Designing a nanobody against a thioredoxin-like protein from Ignavibacterium

The site on this Ignavibacterium protein, which contains a thioredoxin-like fold, mixes strands, helices and loops, with oily side chains lying among charged ones. A binder has to cover the nonpolar surface without leaving polar groups cut off from water and unpaired.

Target sequence: MDLTLIVKDNCDACLRVEKALIKLADKRKEIILTVVNIKDLPQPKTQICPALFVNQELYSYGDFNEDKLIAYLQKQYDNGACKNAVYKSN

Starting nanobody sequence: QVQLVESGGGLVQAGDSLRLACAASGITVSTYTMGWFRQAPGKEREYIARILRNSDITYYADSVKGRYTISRDNAKNTAYLQMNSLKPEDTANYYCAASRIVVTRGPNLLADYWGQGTQVTVSS

Modelled complex:
Amino acid sequence: MDLTLIVKDNCDACLRVEKALIKLADKRKEIILTVVNIKDLPQPKTQICPALFVNQELYSYGDFNEDKLIAYLQKQYDNGACKNAVYKSN
Amino acid sequence: QVQLVESGGGLVQAGDSLRLACAASGITVSTYTMGWFRQAPGKEREYIARILRNSDITYYADSVKGRYTISRDNAKNTAYLQMNSLKPEDTANYYCAASRIVVTRGPNLLADYWGQGTQVTVSS
Repeated sequence: MDLTLIVKDNCDACLRVEKALIKLADKRKEIILTVVNIKDLPQPKTQICPALFVNQELYSYGDFNEDKLIAYLQKQYDNGACKNAVYKSN
Repeated sequence: QVQLVESGGGLVQAGDSLRLACAASGITVSTYTMGWFRQAPGKEREYIARILRNSDITYYADSVKGRYTISRDNAKNTAYLQMNSLKPEDTANYYCAASRIVVTRGPNLLADYWGQGTQVTVSS
């Protein structure tokens, strides 16, 4: 599961979300997390920070709910497995 | 099993260039953030450079900015550190690292894997 957090300088919400995501990714080794400052992106997808992307799709702006994120990540994993298994049943 | 193997170190004179290589097995370097660190005798390990996964976005420590270039070659599954205009204070054991978690606020690397290191010695 591929998480990208876009942050900016002097942003308290960015710092809170970053710390929360680092703790989550440390506990859950299937998560790959990149935290990048928007100034380092040549063509940013958004100007609103913090912005969280899951598998290259926008998930949320601002603070997030950890339980909802975990449920969303599980649903994304299950949907991917389901799509791949449609022809194999089960 | 994951291995990172550094090579290309040696003894050189001030002003010389060296290219270090970090050959990886058990991981795909394009999907990890690759980084270089160094440790001089009696000093703490120092962050040098990193290249973000799935991109060509790079970061450098101020001490090496403009002199060092990090890159990767996905076909060889190898990360590189080009070191130019070497100085005696660049003398250190150089380590390659790979990480799932990358933060651009300062030299934070929660490395999952480390190499054994390659020695670079720069004589005056």

Nothing here was measured in a lab: every structure and every outcome comes from a computer prediction. Residues are numbered sequentially along each chain, not by an antibody scheme. Substitutions are always in the binder, and each design is built from, and compared with, the best design so far.

1. Is the design with proline in place of Arg53 and histidine in place of Asn54 worse at binding than the starting nanobody? Prediction: No, it is far better, and both substitutions are kept. In CDR2, Arg53 gives up a salt bridge to the target's Asp2 and hydrogen bonds to Leu3, Ile32 and Thr34, while proline only grazes Thr34. Asn54 hardly reached Asp2, but histidine hydrogen-bonds to it and rests against the target's Gln56. Binder residues Tyr32, Ile101 and Val102 also gain packing. The loop may seat better, though neither substitution can be credited alone.

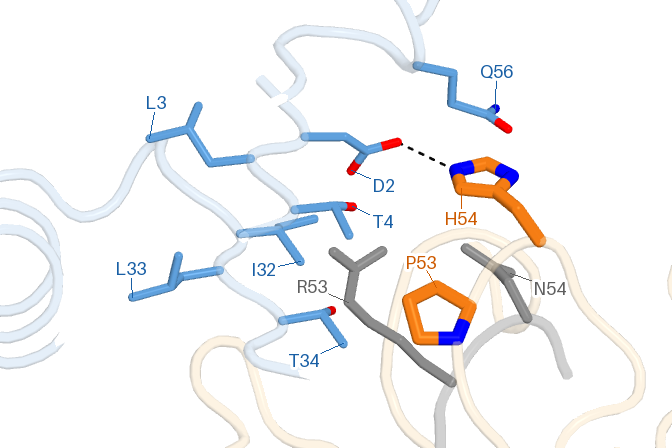
Pro53 and His54 near the target's Asp2, Thr34 and Gln56, with old side chains gray, new ones orange and target residues blue. Each close-up shows one of several predicted models, with close polar atoms joined by dashes; the discussion ignores those that don't recur across predictions.

2. Would you expect phenylalanine in place of Leu52 to destabilise the complex? Prediction: Yes, probably severely. This CDR2 leucine packs against the target's strand residues Thr34 and Val36, whereas phenylalanine only brushes Val36. New contacts from CDR3 do not compensate. The rigid ring probably fits this spot less well than a branched chain.

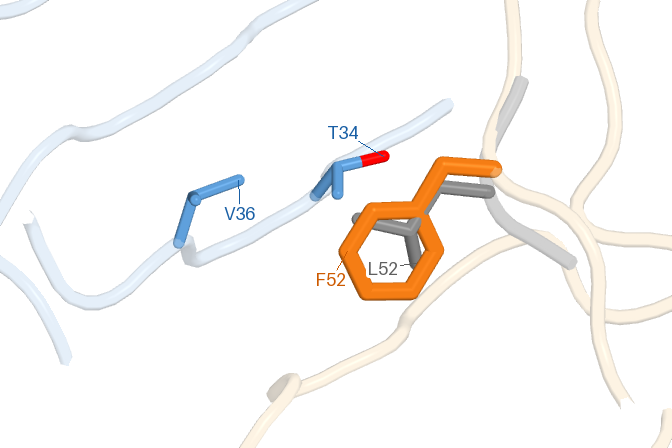
Phenylalanine in place of Leu52, beside the target's Thr34 and Val36.

3. Does serine in place of Val103 damage binding? Prediction: It does; binding suffers. This CDR3 valine packs between the target's helical Glu18 and strand residue Val35. Serine trades that for a hydrogen bond to Glu18, and the binder's Ile101 loses touch with the target's Leu33. Nonpolar bulk seems worth more here than an extra polar link.

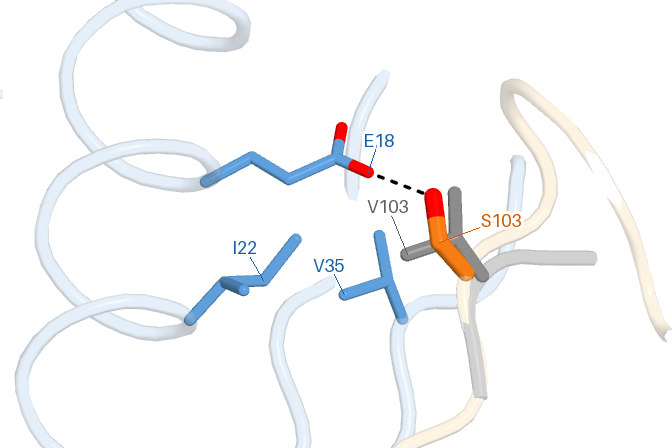
Serine in place of Val103, with the target's Glu18, Ile22 and Val35.

4. Is the interaction likely to be reinforced by asparagine in place of Leu52 and valine in place of Ile101? Prediction: No, it is likely to be badly undermined. Leu52 covered the target's Thr34 and Val36, and Ile101, in CDR3, covered Ala25, Asp26 and Leu33. The model cannot place this variant reliably, so its contacts are unknown. Lost nonpolar surface at either position could be responsible.

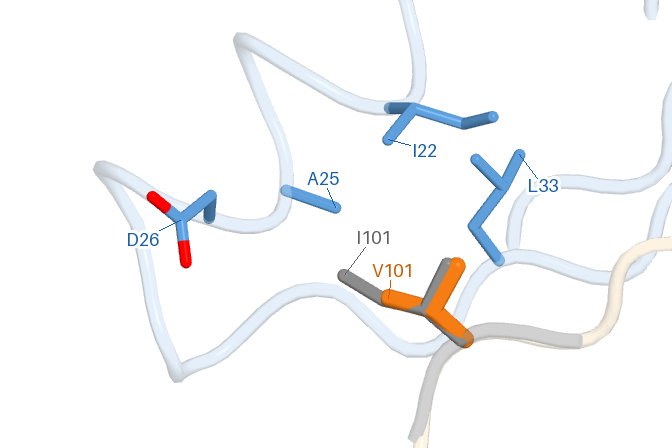
Valine in place of Ile101, with the target's Ile22, Ala25, Asp26 and Leu33.

5. Might the design with tyrosine in place of Val102 and proline in place of Ala111 bind more poorly? Prediction: No, it should bind better, and both are carried forward. Tyrosine keeps valine's backbone hydrogen bonds to the target's Leu33 and Val35 but loses its packing on Thr34. Position 111 makes no lasting contact either way. The contacts do not explain the gain, though proline might stiffen CDR3.

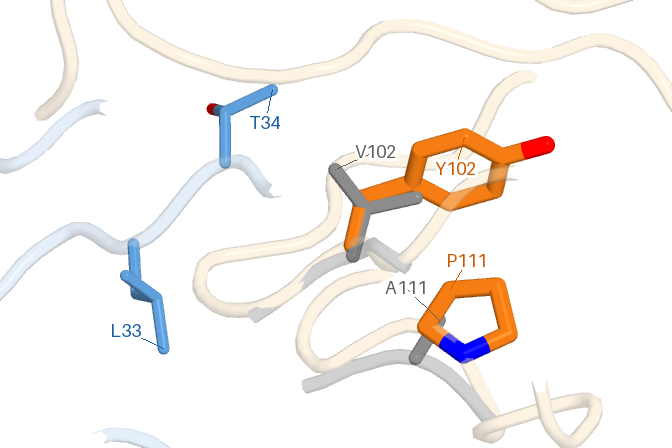
Tyr102 and Pro111 in the binder, with the target's Leu33 and Thr34.

6. Is binding worse with tryptophan in place of Tyr32 and serine in place of Pro53? Prediction: Yes, far worse. In CDR1, tryptophan lies against the target's Ile32 as tyrosine did. Proline, by now packed on the target's Thr34, gives way to a serine that scarcely reaches it. A looser CDR2 or an oversized ring could be the cause.

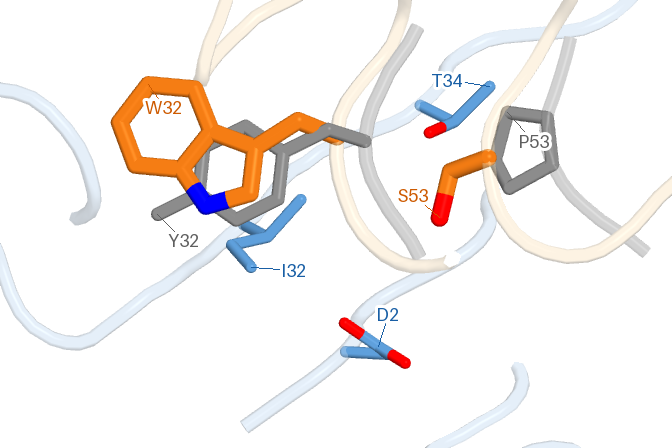
Trp32 and Ser53 in the binder, near the target's Asp2, Ile32 and Thr34.

7. Would you expect leucine in place of Thr33 and methionine in place of Arg100 to destabilise the complex? Prediction: Yes, greatly, and no dependable binding position emerges. Thr33, in CDR1, only skimmed the target's Thr34. Arg100, in CDR3, hydrogen-bonded to the backbone of the target's Ala25 and Ile31, despite the like charge of Lys29 nearby. Methionine's side chain cannot donate such bonds, which may matter, although leucine could contribute too.

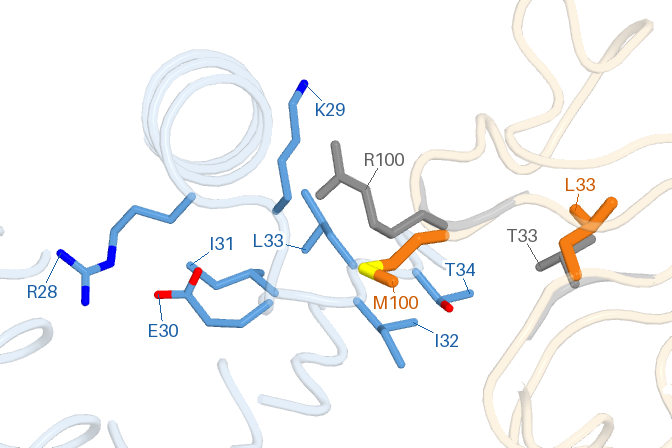
Met100 and Leu33 laid onto the earlier design's pose, beside the target's stretch from Arg28 to Thr34.

8. Does tyrosine in place of Gly106 damage binding? Prediction: It doesn't; binding improves greatly, and this becomes the best design so far. Glycine made no steady contact, but tyrosine reaches from CDR3 onto the target's helical Ile22. The binder's Val103 now packs on the target's Glu18, while Arg105 forms a salt bridge with Glu18 and leans on Leu15. The ring probably covers exposed nonpolar surface and settles its neighbours against the helix.

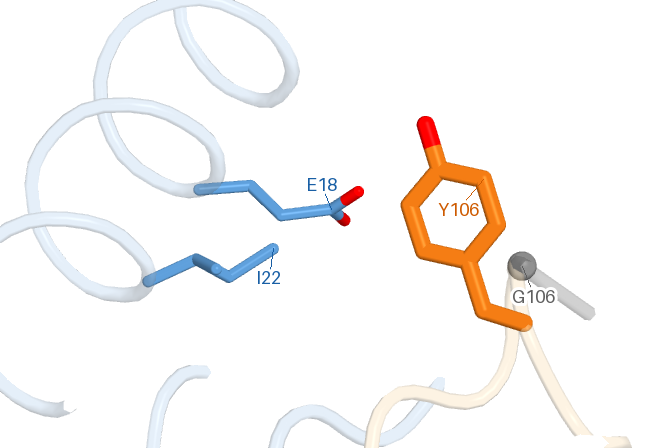
Tyrosine in place of Gly106, with the target's Glu18 and Ile22.

9. Is the interaction likely to be reinforced by histidine in place of Thr33 and glutamine in place of Leu52? Prediction: No, it is likely to be much weakened. Histidine improves on threonine's faint contact, hydrogen-bonding to the target's Thr34 and the backbone of Leu33. Glutamine, however, loses leucine's packing on Val36. The binder's Pro53 also leaves Thr34, and His54 and Tyr59 lose their hydrogen bonds to the target's Asp2 and Asp40. Either substitution may be displacing CDR2.

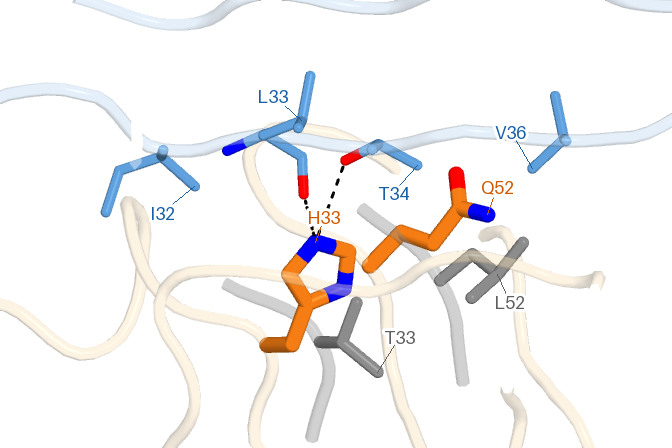
His33 and Gln52 in the binder, with the target's Ile32, Leu33, Thr34 and Val36.

10. Might glycine in place of Ile57 and phenylalanine in place of Arg100 give poorer binding? Prediction: Yes, much poorer, with no trustworthy arrangement of the complex. Glycine removes the CDR2 side chain that lay against the target's loop residue Leu41. Phenylalanine cannot reproduce arginine's side-chain hydrogen bonds to the target backbone. Both losses are plausible causes.

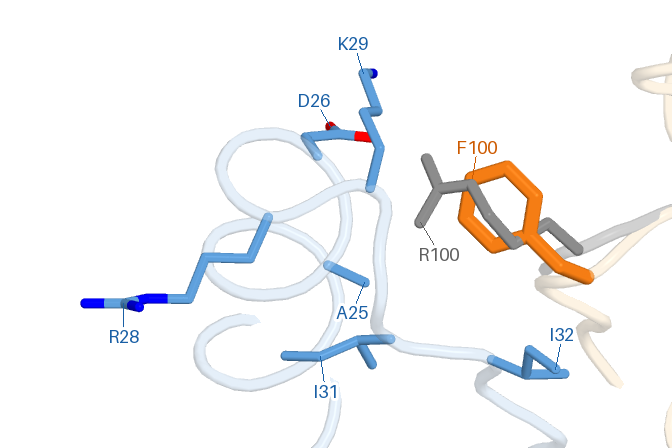
Phenylalanine in place of Arg100, laid onto the earlier design's pose near the target's Ala25, Lys29 and Ile31.

11. Is the variant with lysine in place of Ile101 worse at binding than the best design so far? Prediction: Yes, far worse. Isoleucine sits against the target's Ala25 and Leu33, where helix meets strand. Lysine ends up at Val36 instead, and the binder's Pro53 and Arg100 lose packing. A charge is probably unwelcome on that nonpolar patch, prompting the binder to shift.

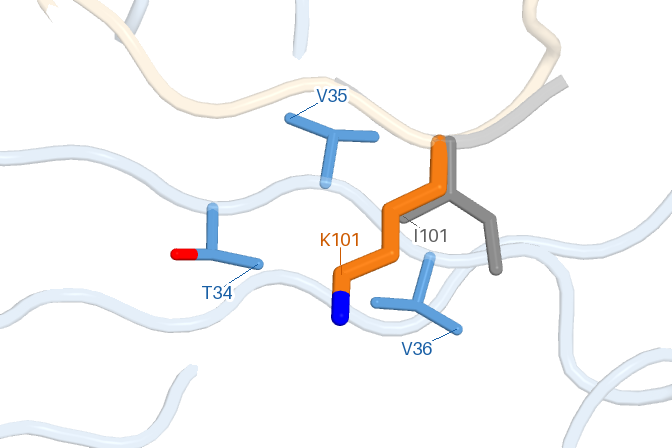
Lysine in place of Ile101, with the old binder laid onto the new pose beside the target's Thr34, Val35 and Val36.

12. Would you expect arginine in place of Pro53 and serine in place of His54 to destabilise the complex? Prediction: Yes, it is likely destabilised. Where proline packed on the target's Thr34, arginine restores the salt bridge to Asp2 and hydrogen-bonds to Leu3, Thr4 and Thr34. Serine loses histidine's hold on Asp2 and Gln56. Arginine's polar links apparently do not make up for what proline and histidine supply together.

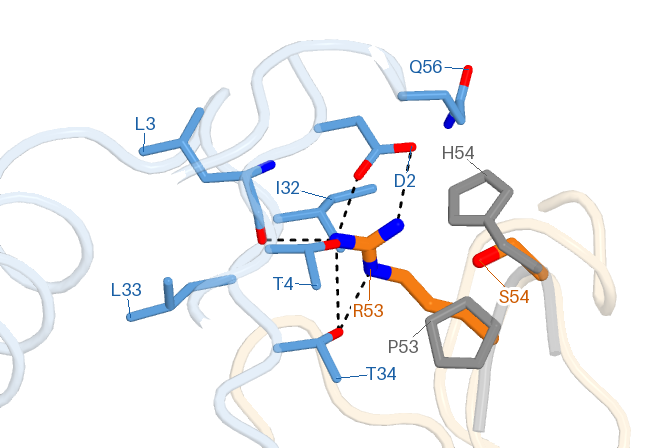
Arg53 and Ser54 in the binder, near the target's Asp2, Thr4, Thr34 and Gln56.

13. Do glycine in place of Leu52 and aspartate in place of Tyr102 damage binding? Prediction: They do; binding suffers heavily. Aspartate preserves the backbone pairing with the target's Leu33 and Val35. Glycine abandons the target's Val36, and although the binder's Ile57 now touches it, Tyr59 comes away from the target's Asp40. Losing leucine is a likely cause, but the new charge may also cost something.

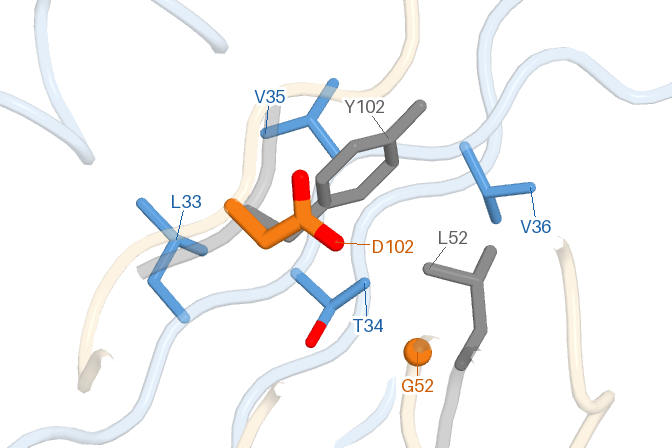
Asp102 and Gly52 in the binder, along the target's strand from Leu33 to Val36.

14. Is the interaction likely to be reinforced by arginine in place of His54 and serine in place of Val103? Prediction: No, it is likely undermined. Arginine forms a salt bridge with the target's Asp2 but lacks histidine's contact with Gln56. Serine hydrogen-bonds to the target's Glu18 and still touches Val35, but loses valine's packing on Glu18 and Ile22. Serine alone was already unfavourable, so arginine's share is unclear.

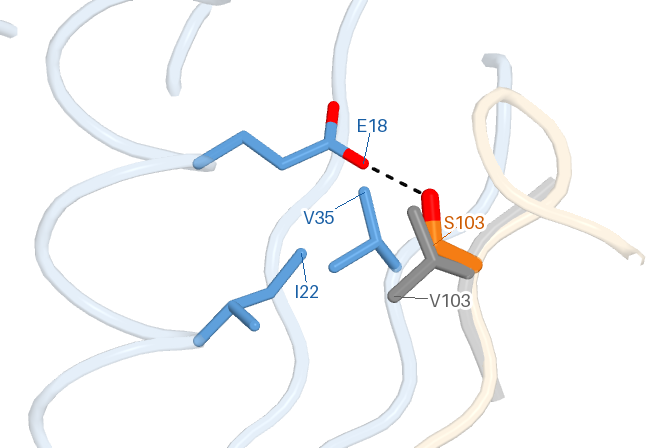
Serine in place of Val103, beside the target's Glu18, Ile22 and Val35.

15. Might arginine in place of both Pro53 and His54 give poorer binding? Prediction: Yes, much poorer binding is expected. Both arginines form salt bridges with the target's Asp2, and Arg53 adds hydrogen bonds nearby. But histidine's contact with the target's Gln56 disappears, as does packing by the binder's Leu52 on Val36. Two long positive side chains sharing one carboxylate may crowd the loop.

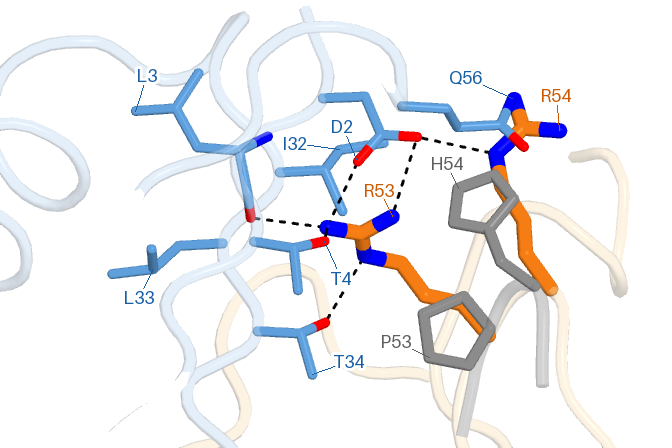
Arg53 and Arg54 in the binder, near the target's Asp2, Thr34 and Gln56.

16. Is binding worse with asparagine in place of Tyr32 and isoleucine in place of Arg100? Prediction: Yes, far worse, and the model finds no convincing way to dock it. Both original residues packed on the target's Ile32, and arginine also bonded to the backbone of Ala25 and Ile31. Every replacement of Arg100 has this result, suggesting an anchor, though each comes with a second substitution.

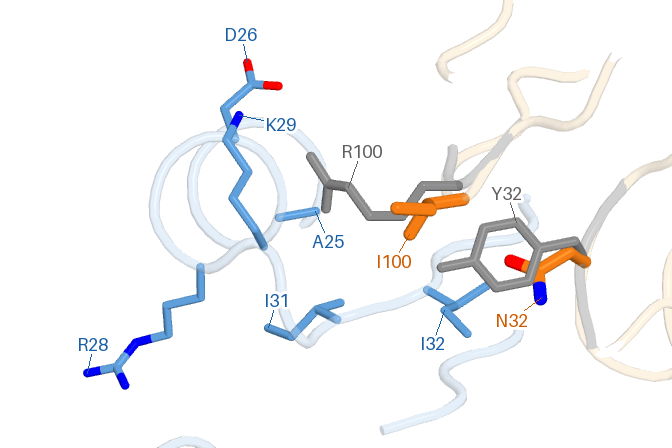
Ile100 and Asn32 laid onto the earlier design's pose, near the target's Ala25, Lys29, Ile31 and Ile32.

17. Would you expect glutamine in place of His54 and aspartate in place of Tyr106 to destabilise the complex? Prediction: Yes, it is likely less stable. Glutamine keeps histidine's hydrogen bonds to the target's Asp2 and Gln56, losing only the packing on Asp2. Aspartate leaves the target's Ile22 without tyrosine's cover. That is probably the larger loss, given the gain tyrosine brought on its own.

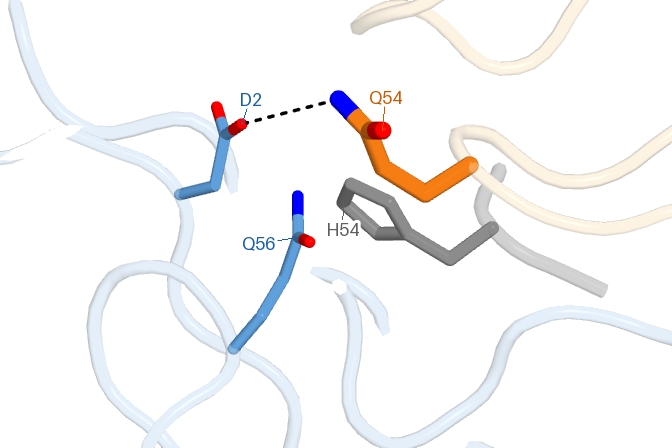
Glutamine in place of His54, with the target's Asp2 and Gln56.

The best design overall is design 8, carrying Pro53, His54, Tyr102, Tyr106 and Pro111. It is predicted to bind far better than the starting nanobody, with a confidently modelled interface.

Final sequence: QVQLVESGGGLVQAGDSLRLACAASGITVSTYTMGWFRQAPGKEREYIARILPHSDITYYADSVKGRYTISRDNAKNTAYLQMNSLKPEDTANYYCAASRIYVTRYPNLLPDYWGQGTQVTVSS

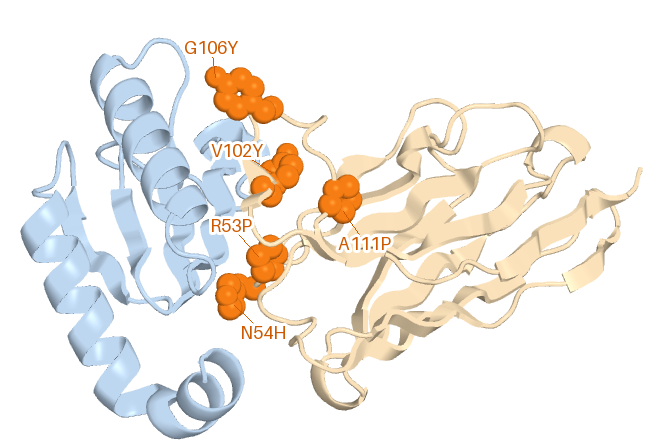
The final complex, with the target pale blue, the binder pale orange and side chains that differ from the start shown as orange spheres.

What does this target want from a binder? The predictions favor a CDR3 whose backbone, at positions 100, 102 and 104, pairs with the target's Leu33 and Val35. Around that pairing they favor Arg100 bonding to the target backbone, Ile101 on the target's Ala25 and Leu33, and nonpolar Val103 between strand and helix. On the target's helix, the binder's Tyr106 covers Ile22 and Arg105 pairs with Glu18. Tyr102 and Pro111 are favored as a pair, for reasons that remain unclear.

In CDR2, the predictions favor leucine at 52 against the target's Val36, and compact Pro53 together with His54, which reaches the target's Asp2 and Gln56. The binder's Tyr32, Ile57 and Tyr59 complete the interface at the target's Ile32, Leu41 and Asp40, though none is tested alone.

The clearest things to avoid are phenylalanine at binder position 52, lysine at 101 and serine at 103. Paired substitutions also argue against removing Arg100, enlarging Thr33, returning arginine to 53 or putting an acid at 106. Here, extra hydrogen bonds and salt bridges are repeatedly predicted to be a poor exchange for close packing.